# An antibody Fv against an HPt domain, substitution by substitution

The surface this antibody covers, on an HPt domain-containing protein from Silvanigrellales, has two characters. Helices present a hydrophobic patch of leucine, phenylalanine and alanine, while an adjoining loop and helix edge are rich in acidic side chains.

Target sequence: MIILNIKKDVPMTDNIKHINSQTIEGLKMLQEDGEPDFLADLIDTLLKTTPQKIVNIDNFLNQNDLVAASKESHSIKSSVRALGAEKLGNICQSLEDLKATNRVDDAKNIFSTLKEEYELVTKELNEIKGSLK

Starting Fv: VH: QVQLVQSGAEVKKPGASVKVSCKASGYTFTSYAINWVRQAPGQGLEWMGEIRPSSGKTYYDEKFQGRVTMTRDTSISTAYMELSRLRSDDTAVYYCARDGRYRRYGFGYWGQGTTVTVSS VL: DIQMTQSPSFLSASVGDRVTITCRASQSIFFFFAWYQQKPEKAPKRLIYKAFELDSGVPSRFSGSGSGTEFTLTISSLQPEDFATYYCQQGLSTPWTFGQGTKLEIK

Predicted starting complex, target first:
């Protein structure tokens, strides 16, 4: 087993990374013998469930229902942070923080950023899943 | 179809042991873990442990470590749970249960339960 | 150990009502989560696995949602056969732990 310097990833500090690689490596270590690929299952589940939550947020914002939108955002926040999507988690937190306000336009602006970051997270998660065998 | 059929009710005195059997059918016995879950009267569900029938490897909840032994006989597709040094608060219904396809998603198949009564 | 806390412990409702039962985990368990229904003197029956996937034969009025630490079971229109006790369970790591249960009663 080679325990070489992980700092060979230095060029990645010049690129925007949307998934924390240390979080992913830690999740790989939870794999047990004889079970389905643990990490692939987590990624598949997140990618399957998150689109409907995003649709729900859009609908709640159009109804001016920041409390309901915040609940959906909280759910997304939990799952994406667990997979190392820290920036997306922070955007979800920002949306959640508006639940006790009437700042629907601000929430819609944050939601636009949430959708953009989700697309980038999806891309990286699919790349990670593709590297698993 | 998957079935788990358990042995019949038992009445025991404190200090005795009980051994409950769970006969599996309708699937490849060695491919899925067998879990044991108990439920005291009027109470919730309490996981006791699991056995992987292919290897015989076991994992026990700390509360039962030292009193529980889980075994299996792959030739007759049967799992066993033995609980020793019984106390009155071990009175419960004991279930065997099997996961669906993935142990982390809970138990899709349950035995009918075995009532164990511990009284003086 | 991962602790699972259900609320409410008791819920009284009428046929046709929409009900929601919640379960909170003491740490993130991702989607490793199941809901069970148990009727008197019967073994538990798994309704939902992976937080949101219905088991075979479970009516579509049941739905699950959540991830991480907070999960919900929703019954959109209660039927007479739905009055039972409901349990949640985490599947991240042993010991597999259950919530304390929610008894759903008519009325």
């Amino acid at each position: 087993m080679i325990i070489l310097n992980i700092k060979k990833d230095v060029p990645m500090t010049d690129n925007i990374k949307h998934i924390n690689s240390q979080t992913i490596e830690g999740l790989k270590m939870l794999q047990e013998d004889g079970e389905p690929d643990f990490l692939a299952d987590l990624i598949d589940t997140l990618l399957k469930t998150t689109p409907q939550k995003i649709v729900n947020i859009d609908n709640f914002l159009n109804q001016n229902d920041l409390v309901a939108a915040s609940k959906e955002s909280h759910s997304i926040k939990s799952s994406v942070r667990a997979l190392g999507a820290e920036k997306l988690g922070n955007i979800c937190q920002s949306l959640e923080d508006l639940k006790a306000t009437n700042r629907v336009d601000d929430a819609k602006n944050i939601f636009s950023t949430l959708k953009e970051e989700y697309e980038l997270v999806t891309k990286e998660l699919n790349e990670i899943k593709g590297s698993l065998k | 179809q998957v079935q788990l059929v358990q042995s019949g009710a038992e009445v025991k005195k404190p200090g005795a042991s009980v051994k409950v059997s769970c006969k599996a059918s309708g699937y490849t016995f060695t491919s899925y873990a067998i879990n044991w879950v108990r439920q005291a009267p009027g109470q919730g569900l309490e996981w006791m442990g699991e056995i992987r029938p292919s290897s015989g490897k076991t994992y026990y909840d700390e509360k039962f470590q030292g009193r529980v032994t889980m075994t299996r006989d792959t030739s007759i597709s049967t799992a066993y749970m033995e609980l020793s040094r019984l106390r009155s608060d071990d009175t419960a219904v004991y279930y065997c249960a099997r996961d669906g396809r993935y142990r982390r998603y809970g138990f899709g198949y349950w035995g009918q339960g075995t009532t164990v009564t511990v009284s003086s | 150990d991962i602790q699972m806390t259900q609320s409410p412990s008791f819920l009284s409702a009428s046929v046709g009502d929409r009900v929601t039962i919640t379960c909170r985990a003491s740490q993130s368990i991702f989607f490793f989560f199941a809901w069970y229904q148990q009727k008197p003197e019967k073994a538990p029956k798994r309704l939902i696995y992976k937080a949101f996937e219905l088991d075979s034969g479970v009516p579509s009025r049941f739905s699950g949602s959540g991830s991480g630490t907070e999960f919900t079971l929703t019954i959109s229109s209660l039927q007479p056969e739905d009055f039972a006790t409901y349990y949640c369970q985490q599947g991240l790591s042993t010991p597999w732990t259950f919530g304390q249960g929610t008894k759903l009663e008519i009325k």

All structures and binding outcomes here are computed rather than measured. Binder residues carry H: (heavy chain) or L: (light chain), target residues have no prefix, and numbering is sequential along each chain.

In the starting model, H:Arg52, H:Arg103 and H:Arg104 form salt bridges with Glu32, and L:Lys50 pairs with Asp41. CDR-L1 meets the helices, with L:Phe30 against Leu27 and Ala82, L:Phe31 against Ser79, and L:Phe32 against Phe38 and Leu42. Each trial modifies the template, meaning the best design so far.

## Trial 1: H:p.Ser54Lys/H:p.Arg103Tyr

Here's what H:p.Ser54Lys/H:p.Arg103Tyr does to this binder: it lowers predicted affinity. H:Ser54 in CDR-H2 has no stable target contact, whereas H:Arg103 in CDR-H3 pairs with Glu32. Losing that charge could matter, but the variant cannot be placed reliably on the target, so the cause stays open. The starting design remains the template.

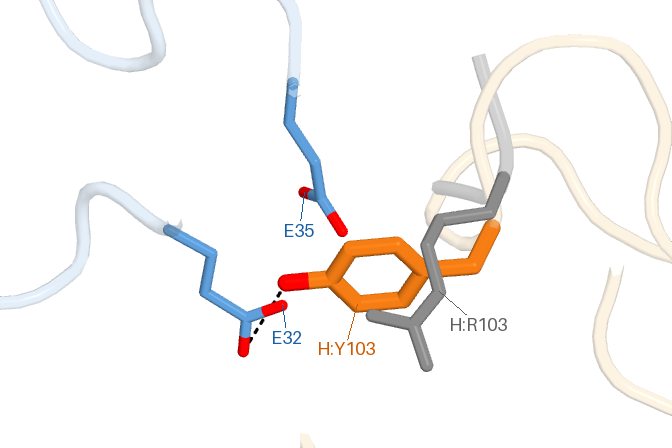
H:p.Arg103Tyr, with the old side chain gray, the new one orange, and target residues Glu32 and Glu35 blue. Here and below, any dashes link polar atoms that lie close in one sampled model; the text follows the consensus of the predictions, so the two can differ.

## Trial 2: H:p.Arg104Tyr/L:p.Phe31Ile/L:p.Phe52Trp/L:p.Leu92Arg

Consider H:p.Arg104Tyr/L:p.Phe31Ile/L:p.Phe52Trp/L:p.Leu92Arg — predicted to be looser than the template, which stays. Beforehand, H:Arg104 pairs with Glu32 and Glu35, hydrogen-bonds to the Leu30 backbone and lies against Phe38. L:Phe31 touches Ser79, L:Phe52 touches Thr45, and L:Leu92 has no lasting contact. Tyrosine cannot replace arginine's salt bridges, a plausible cost, though the variant has no trustworthy pose to check.

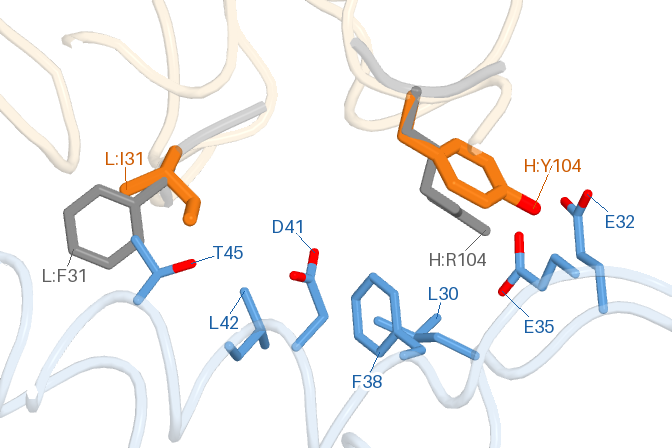
H:p.Arg104Tyr/L:p.Phe31Ile with target residues including Leu30, Glu32, Glu35 and Phe38.

## Trial 3: L:p.Phe30Asn/L:p.Phe31Val

The predicted effect of L:p.Phe30Asn/L:p.Phe31Val on binding is strongly favorable. L:Asn30 gives up the ring's contact with Leu27 but stays against Ala82 and hydrogen-bonds to its backbone. L:Val31 touches Ala82 in place of Ser79, and the L:Gly66 backbone gains a hydrogen bond to Ser78. Smaller side chains may let CDR-L1 settle closer, with the amide supplying a bond that phenylalanine cannot. Both substitutions enter the template.

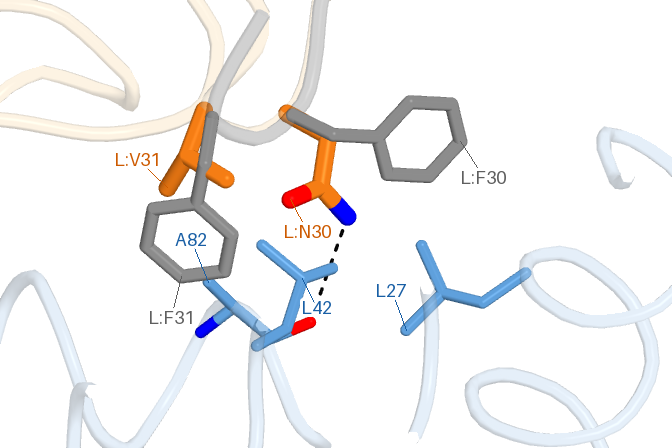
L:p.Phe30Asn/L:p.Phe31Val with Leu27, Leu42 and Ala82.

## Trial 4: H:p.Asp99Thr/H:p.Arg103Tyr/L:p.Ser93Lys/L:p.Thr94Leu

The H:p.Asp99Thr/H:p.Arg103Tyr/L:p.Ser93Lys/L:p.Thr94Leu variant — a keeper, predicted to bind far better. H:Tyr103 loses the salt bridge to Glu32 but still rests against it and keeps a backbone hydrogen bond to Glu35. The other edited positions make no stable target contact before or after. Elsewhere, the hydrogen bonds from H:Tyr105 to Asp41 and L:Gly66 to Ser78 disappear, as does L:Phe52's contact with Ser79.

These contacts do not explain the gain. Removing an aspartate and adding a lysine may suit the acidic surface, but no substitution can be credited alone. All four carry forward, including the tyrosine that is part of a losing pair in trial 1.

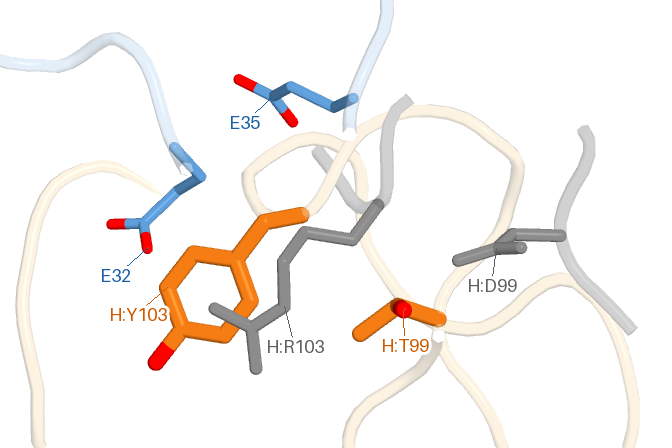
H:p.Asp99Thr/H:p.Arg103Tyr with Glu32 and Glu35.

## Trial 5: H:p.Tyr103Arg/L:p.Asn30Phe

Here's what H:p.Tyr103Arg/L:p.Asn30Phe does: it sharply lowers predicted affinity. Both substitutions restore starting residues. H:Arg103 regains its salt bridge to Glu32, while L:Phe30 leaves Ala82 for Leu27. The lost Ala82 hydrogen bond is a reasonable suspect, although the arginine may also contribute. The template is unchanged.

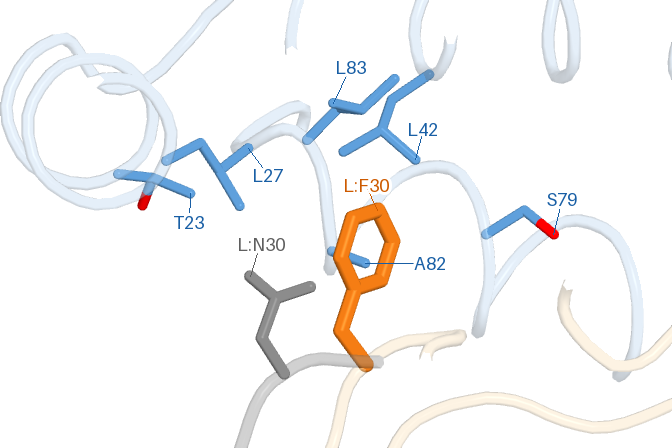
L:p.Asn30Phe with target residues including Leu27, Leu42 and Ala82.

## Trial 6: H:p.Arg52Lys/H:p.Ser54Lys/L:p.Asn30Phe/L:p.Val31Ile

Consider H:p.Arg52Lys/H:p.Ser54Lys/L:p.Asn30Phe/L:p.Val31Ile — modelled as much looser than the template, and set aside. H:Lys52 preserves the Glu32 salt bridge, and H:Lys54, like serine, finds no steady partner. L:Ile31 touches Leu42, as L:Val31 does in the current template. L:Phe30 meets Leu42 and Ala82 without the backbone hydrogen bond, and L:Phe32 loses Leu27, suggesting that added bulk unsettles the loop.

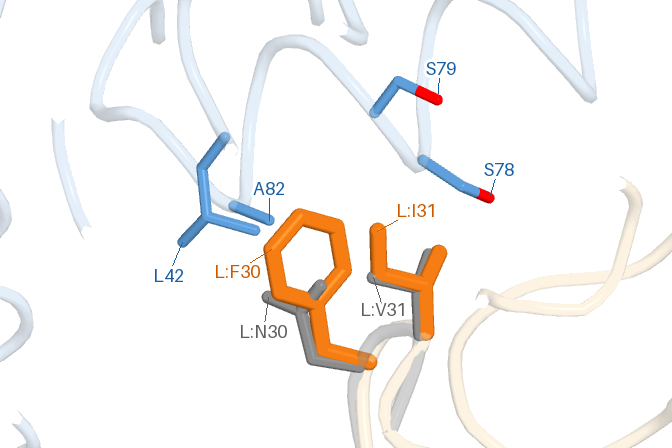
L:p.Asn30Phe/L:p.Val31Ile with Leu42, Ser78, Ser79 and Ala82.

## Trial 7: H:p.Tyr103Asp/L:p.Phe32Leu

The computed effect of H:p.Tyr103Asp/L:p.Phe32Leu on binding is strongly detrimental. H:Asp103 loses Glu32 and only grazes Glu35, and the H:Arg52 salt bridge breaks, consistent with repulsion between carboxylates. L:Phe32 spans Leu27, Leu30 and Phe38, whereas the smaller leucine reaches only Phe38. Either change could account for the loss, and neither is kept.

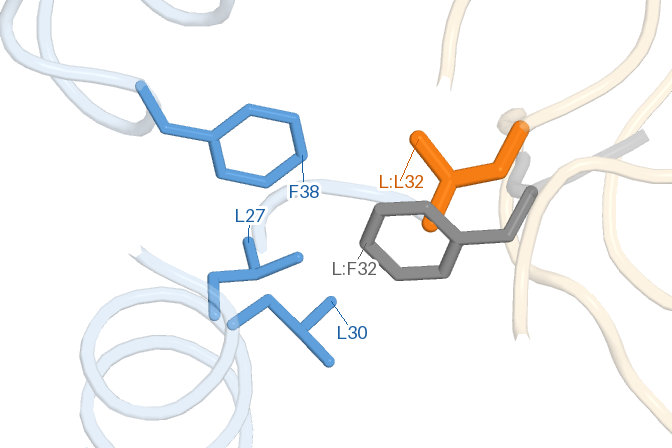
L:p.Phe32Leu with Leu27, Leu30 and Phe38.

## Trial 8: H:p.Phe107Leu/L:p.Asn30Phe/L:p.Val31Ile/L:p.Leu94Thr

The H:p.Phe107Leu/L:p.Asn30Phe/L:p.Val31Ile/L:p.Leu94Thr variant — one to drop, predicted to bind far worse. Positions H:107 and L:94 have no stable target contact in either form. L:Phe30 lies against Leu42, Ser79 and Ala82, and L:Ile31 adds Thr45. However, the binder shifts, losing the hydrogen bonds from L:Asn30 to Ala82 and H:Arg104 to Leu30. Broader packing apparently fails to repay those backbone anchors.

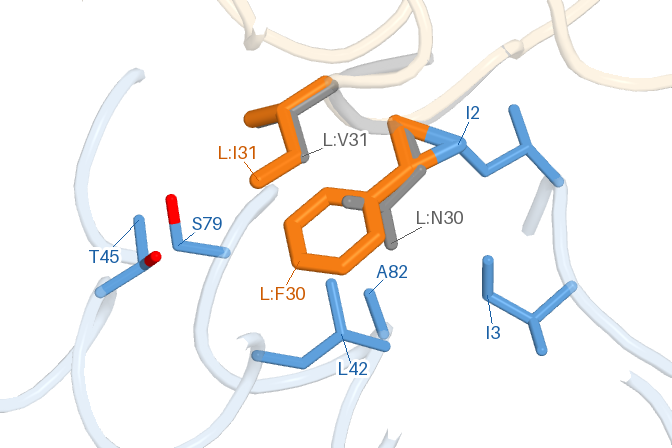
L:p.Asn30Phe/L:p.Val31Ile with target residues including Leu42, Thr45, Ser79 and Ala82.

## Trial 9: L:p.Asn30Tyr/L:p.Val31Phe

Here's what L:p.Asn30Tyr/L:p.Val31Phe does to the binder: it greatly reduces expected affinity. L:Tyr30 still touches Ala82, but its hydroxyl does not replace asparagine's hydrogen bond. L:Phe31 extends beyond Leu42 to Thr45 and Ser79. As in trial 3, the comparison suggests that this site prefers a compact pair to an aromatic one. The template stands.

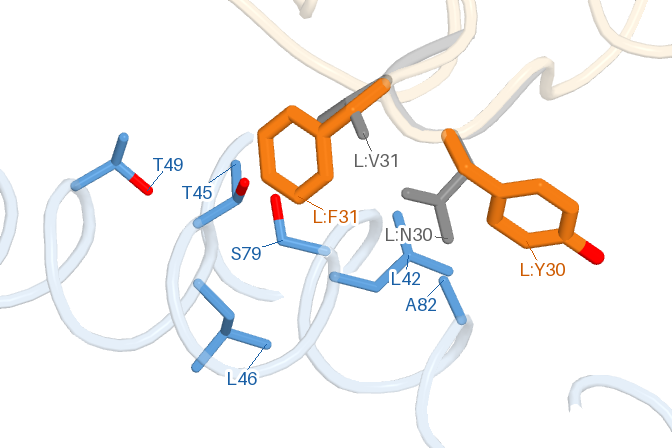
L:p.Asn30Tyr/L:p.Val31Phe with target residues including Leu42, Thr45, Ser79 and Ala82.

## Trial 10: H:p.Tyr102Leu/L:p.Val31Trp

Consider H:p.Tyr102Leu/L:p.Val31Trp — predicted to be far looser than the template, and discarded. H:Leu102 keeps Pro36 and Asp41 but loses tyrosine's contact with Phe38. L:Trp31 spreads from Leu42 to Leu46, Ser79, Ala82 and Leu83. Meanwhile, H:Tyr103 rearranges its contacts with the glutamates and H:Arg104 stops resting against Leu30. The cost may lie in the missing aromatic contact, in accommodating tryptophan, or in both.

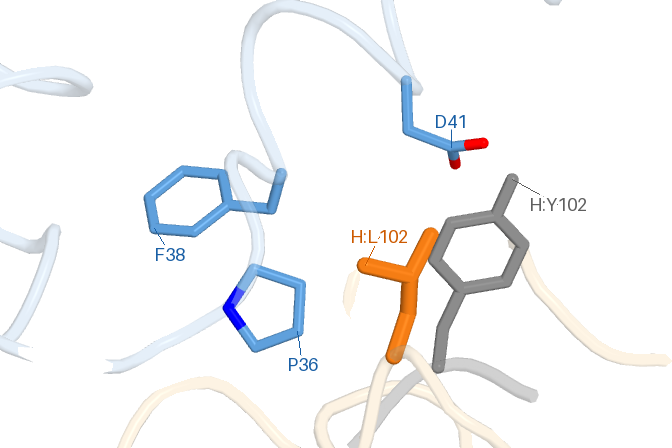
H:p.Tyr102Leu with Pro36, Phe38 and Asp41.

## Trial 11: H:p.Arg52Leu/H:p.Tyr103Asp

The modelled effect of H:p.Arg52Leu/H:p.Tyr103Asp on binding is severely detrimental. Leucine cannot form H:Arg52's salt bridge to Glu32, and aspartate puts negative charge where H:Tyr103 meets Glu32 and Glu35. A charge mismatch is plausible, but no dependable pose emerges to show the new contacts. The template is retained.

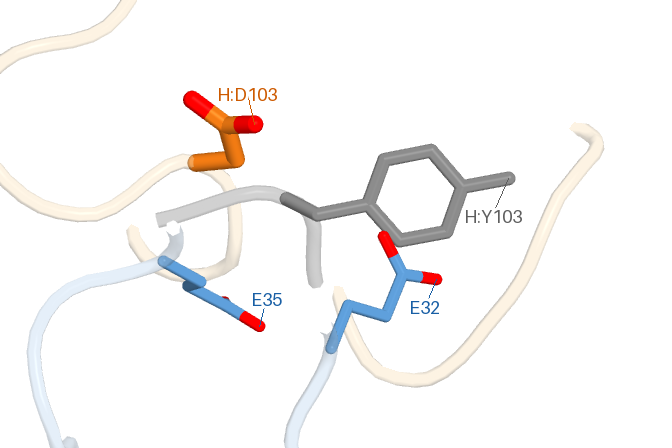
H:p.Tyr103Asp with Glu32 and Glu35.

## Trial 12: L:p.Asn30Ser/L:p.Phe32Leu

The L:p.Asn30Ser/L:p.Phe32Leu variant — one to drop, expected to bind much worse. L:Ser30 merely brushes Leu27 and Ala82, perhaps being too short to make asparagine's backbone bond. L:Leu32 again holds Phe38 but loses Leu27 and Leu30. Because that leucine also accompanies the loss in trial 7, serine's own share is uncertain.

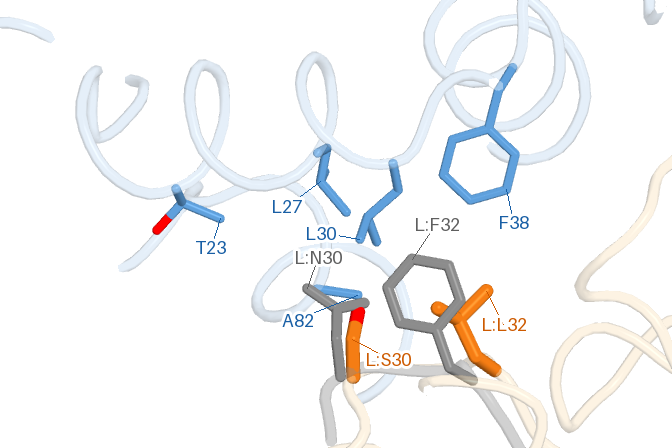
L:p.Asn30Ser/L:p.Phe32Leu with Thr23, Leu27, Leu30, Phe38 and Ala82.

## Trial 13: H:p.Ser54Lys/H:p.Ser55Asn/L:p.Asn30Phe/L:p.Val31Phe

Here's what H:p.Ser54Lys/H:p.Ser55Asn/L:p.Asn30Phe/L:p.Val31Phe does: it lowers predicted affinity steeply. Neither CDR-H2 position steadily engages the target, before or after. The pose moves, L:Phe30 touches Ala82 without a hydrogen bond, and L:Phe31 trades Leu42 for a glancing contact with Ser79. Restoring the original rings probably undoes the fit gained in trial 3. Nothing carries forward.

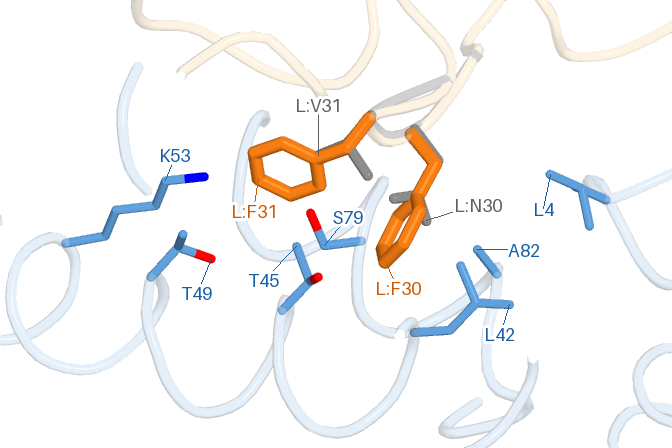
L:p.Asn30Phe/L:p.Val31Phe with target residues including Leu42, Thr45, Ser79 and Ala82.

## Trial 14: H:p.Tyr103Arg/L:p.Lys50Asn

Consider H:p.Tyr103Arg/L:p.Lys50Asn — computed to be far looser than the template, which stays. H:Arg103 recovers the Glu32 salt bridge, but L:Asn50 in CDR-L2 loses the one to Asp41 and scarcely reaches Leu42. Hydrogen bonds from L:Asn30 to Ala82 and L:Ser67 to Ser78 also vanish, along with L:Phe52's contact with Thr45. Lysine's length and charge may help seat the light chain, though its effect is not isolated.

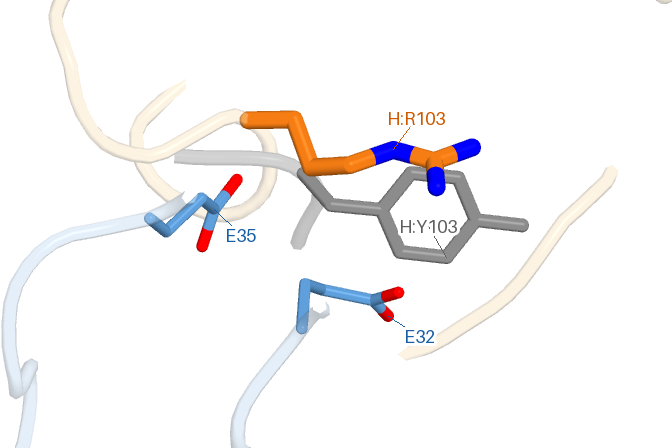
H:p.Tyr103Arg with Glu32 and Glu35.

## What this target wants from a binder

The best design is the template from trial 4, predicted to bind far better than the start, with a confidently modelled interface. It carries H:p.Asp99Thr/H:p.Arg103Tyr and L:p.Phe30Asn/L:p.Phe31Val/L:p.Ser93Lys/L:p.Thr94Leu.

Final Fv: VH: QVQLVQSGAEVKKPGASVKVSCKASGYTFTSYAINWVRQAPGQGLEWMGEIRPSSGKTYYDEKFQGRVTMTRDTSISTAYMELSRLRSDDTAVYYCARTGRYYRYGFGYWGQGTTVTVSS VL: DIQMTQSPSFLSASVGDRVTITCRASQSINVFFAWYQQKPEKAPKRLIYKAFELDSGVPSRFSGSGSGTEFTLTISSLQPEDFATYYCQQGLKLPWTFGQGTKLEIK

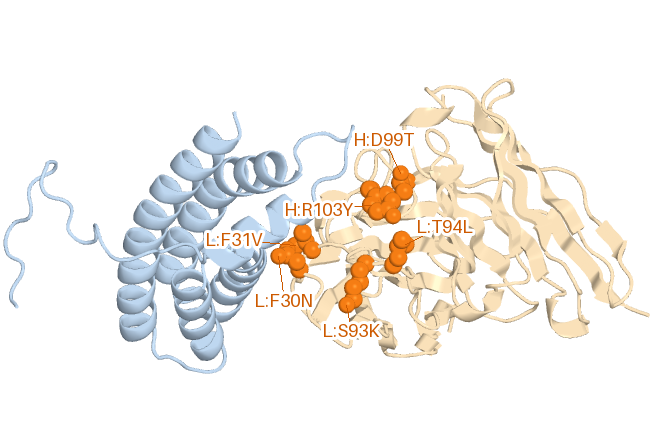
The whole final complex, with the target pale blue, the binder pale orange, and side chains that differ from the start as orange spheres.

Every trial combines substitutions, so preferences at single positions are inferences. On the helices, the predictions favor an amide at L:30 that bonds to the Ala82 backbone, a compact hydrophobic residue at L:31 against Leu42, and an aromatic ring at L:32 spanning Leu27, Leu30 and Phe38. They also favor keeping L:Lys50 paired with Asp41.

Around the acidic loop, they favor positive side chains at H:52 and H:104 facing Glu32, an aromatic residue at H:102 over Pro36 and Phe38, and, in this background, tyrosine at H:103. They argue against negative charge at H:103, shrinking L:Phe32, and bulky pairs at L:30 and L:31, even when that bulk touches more of the target.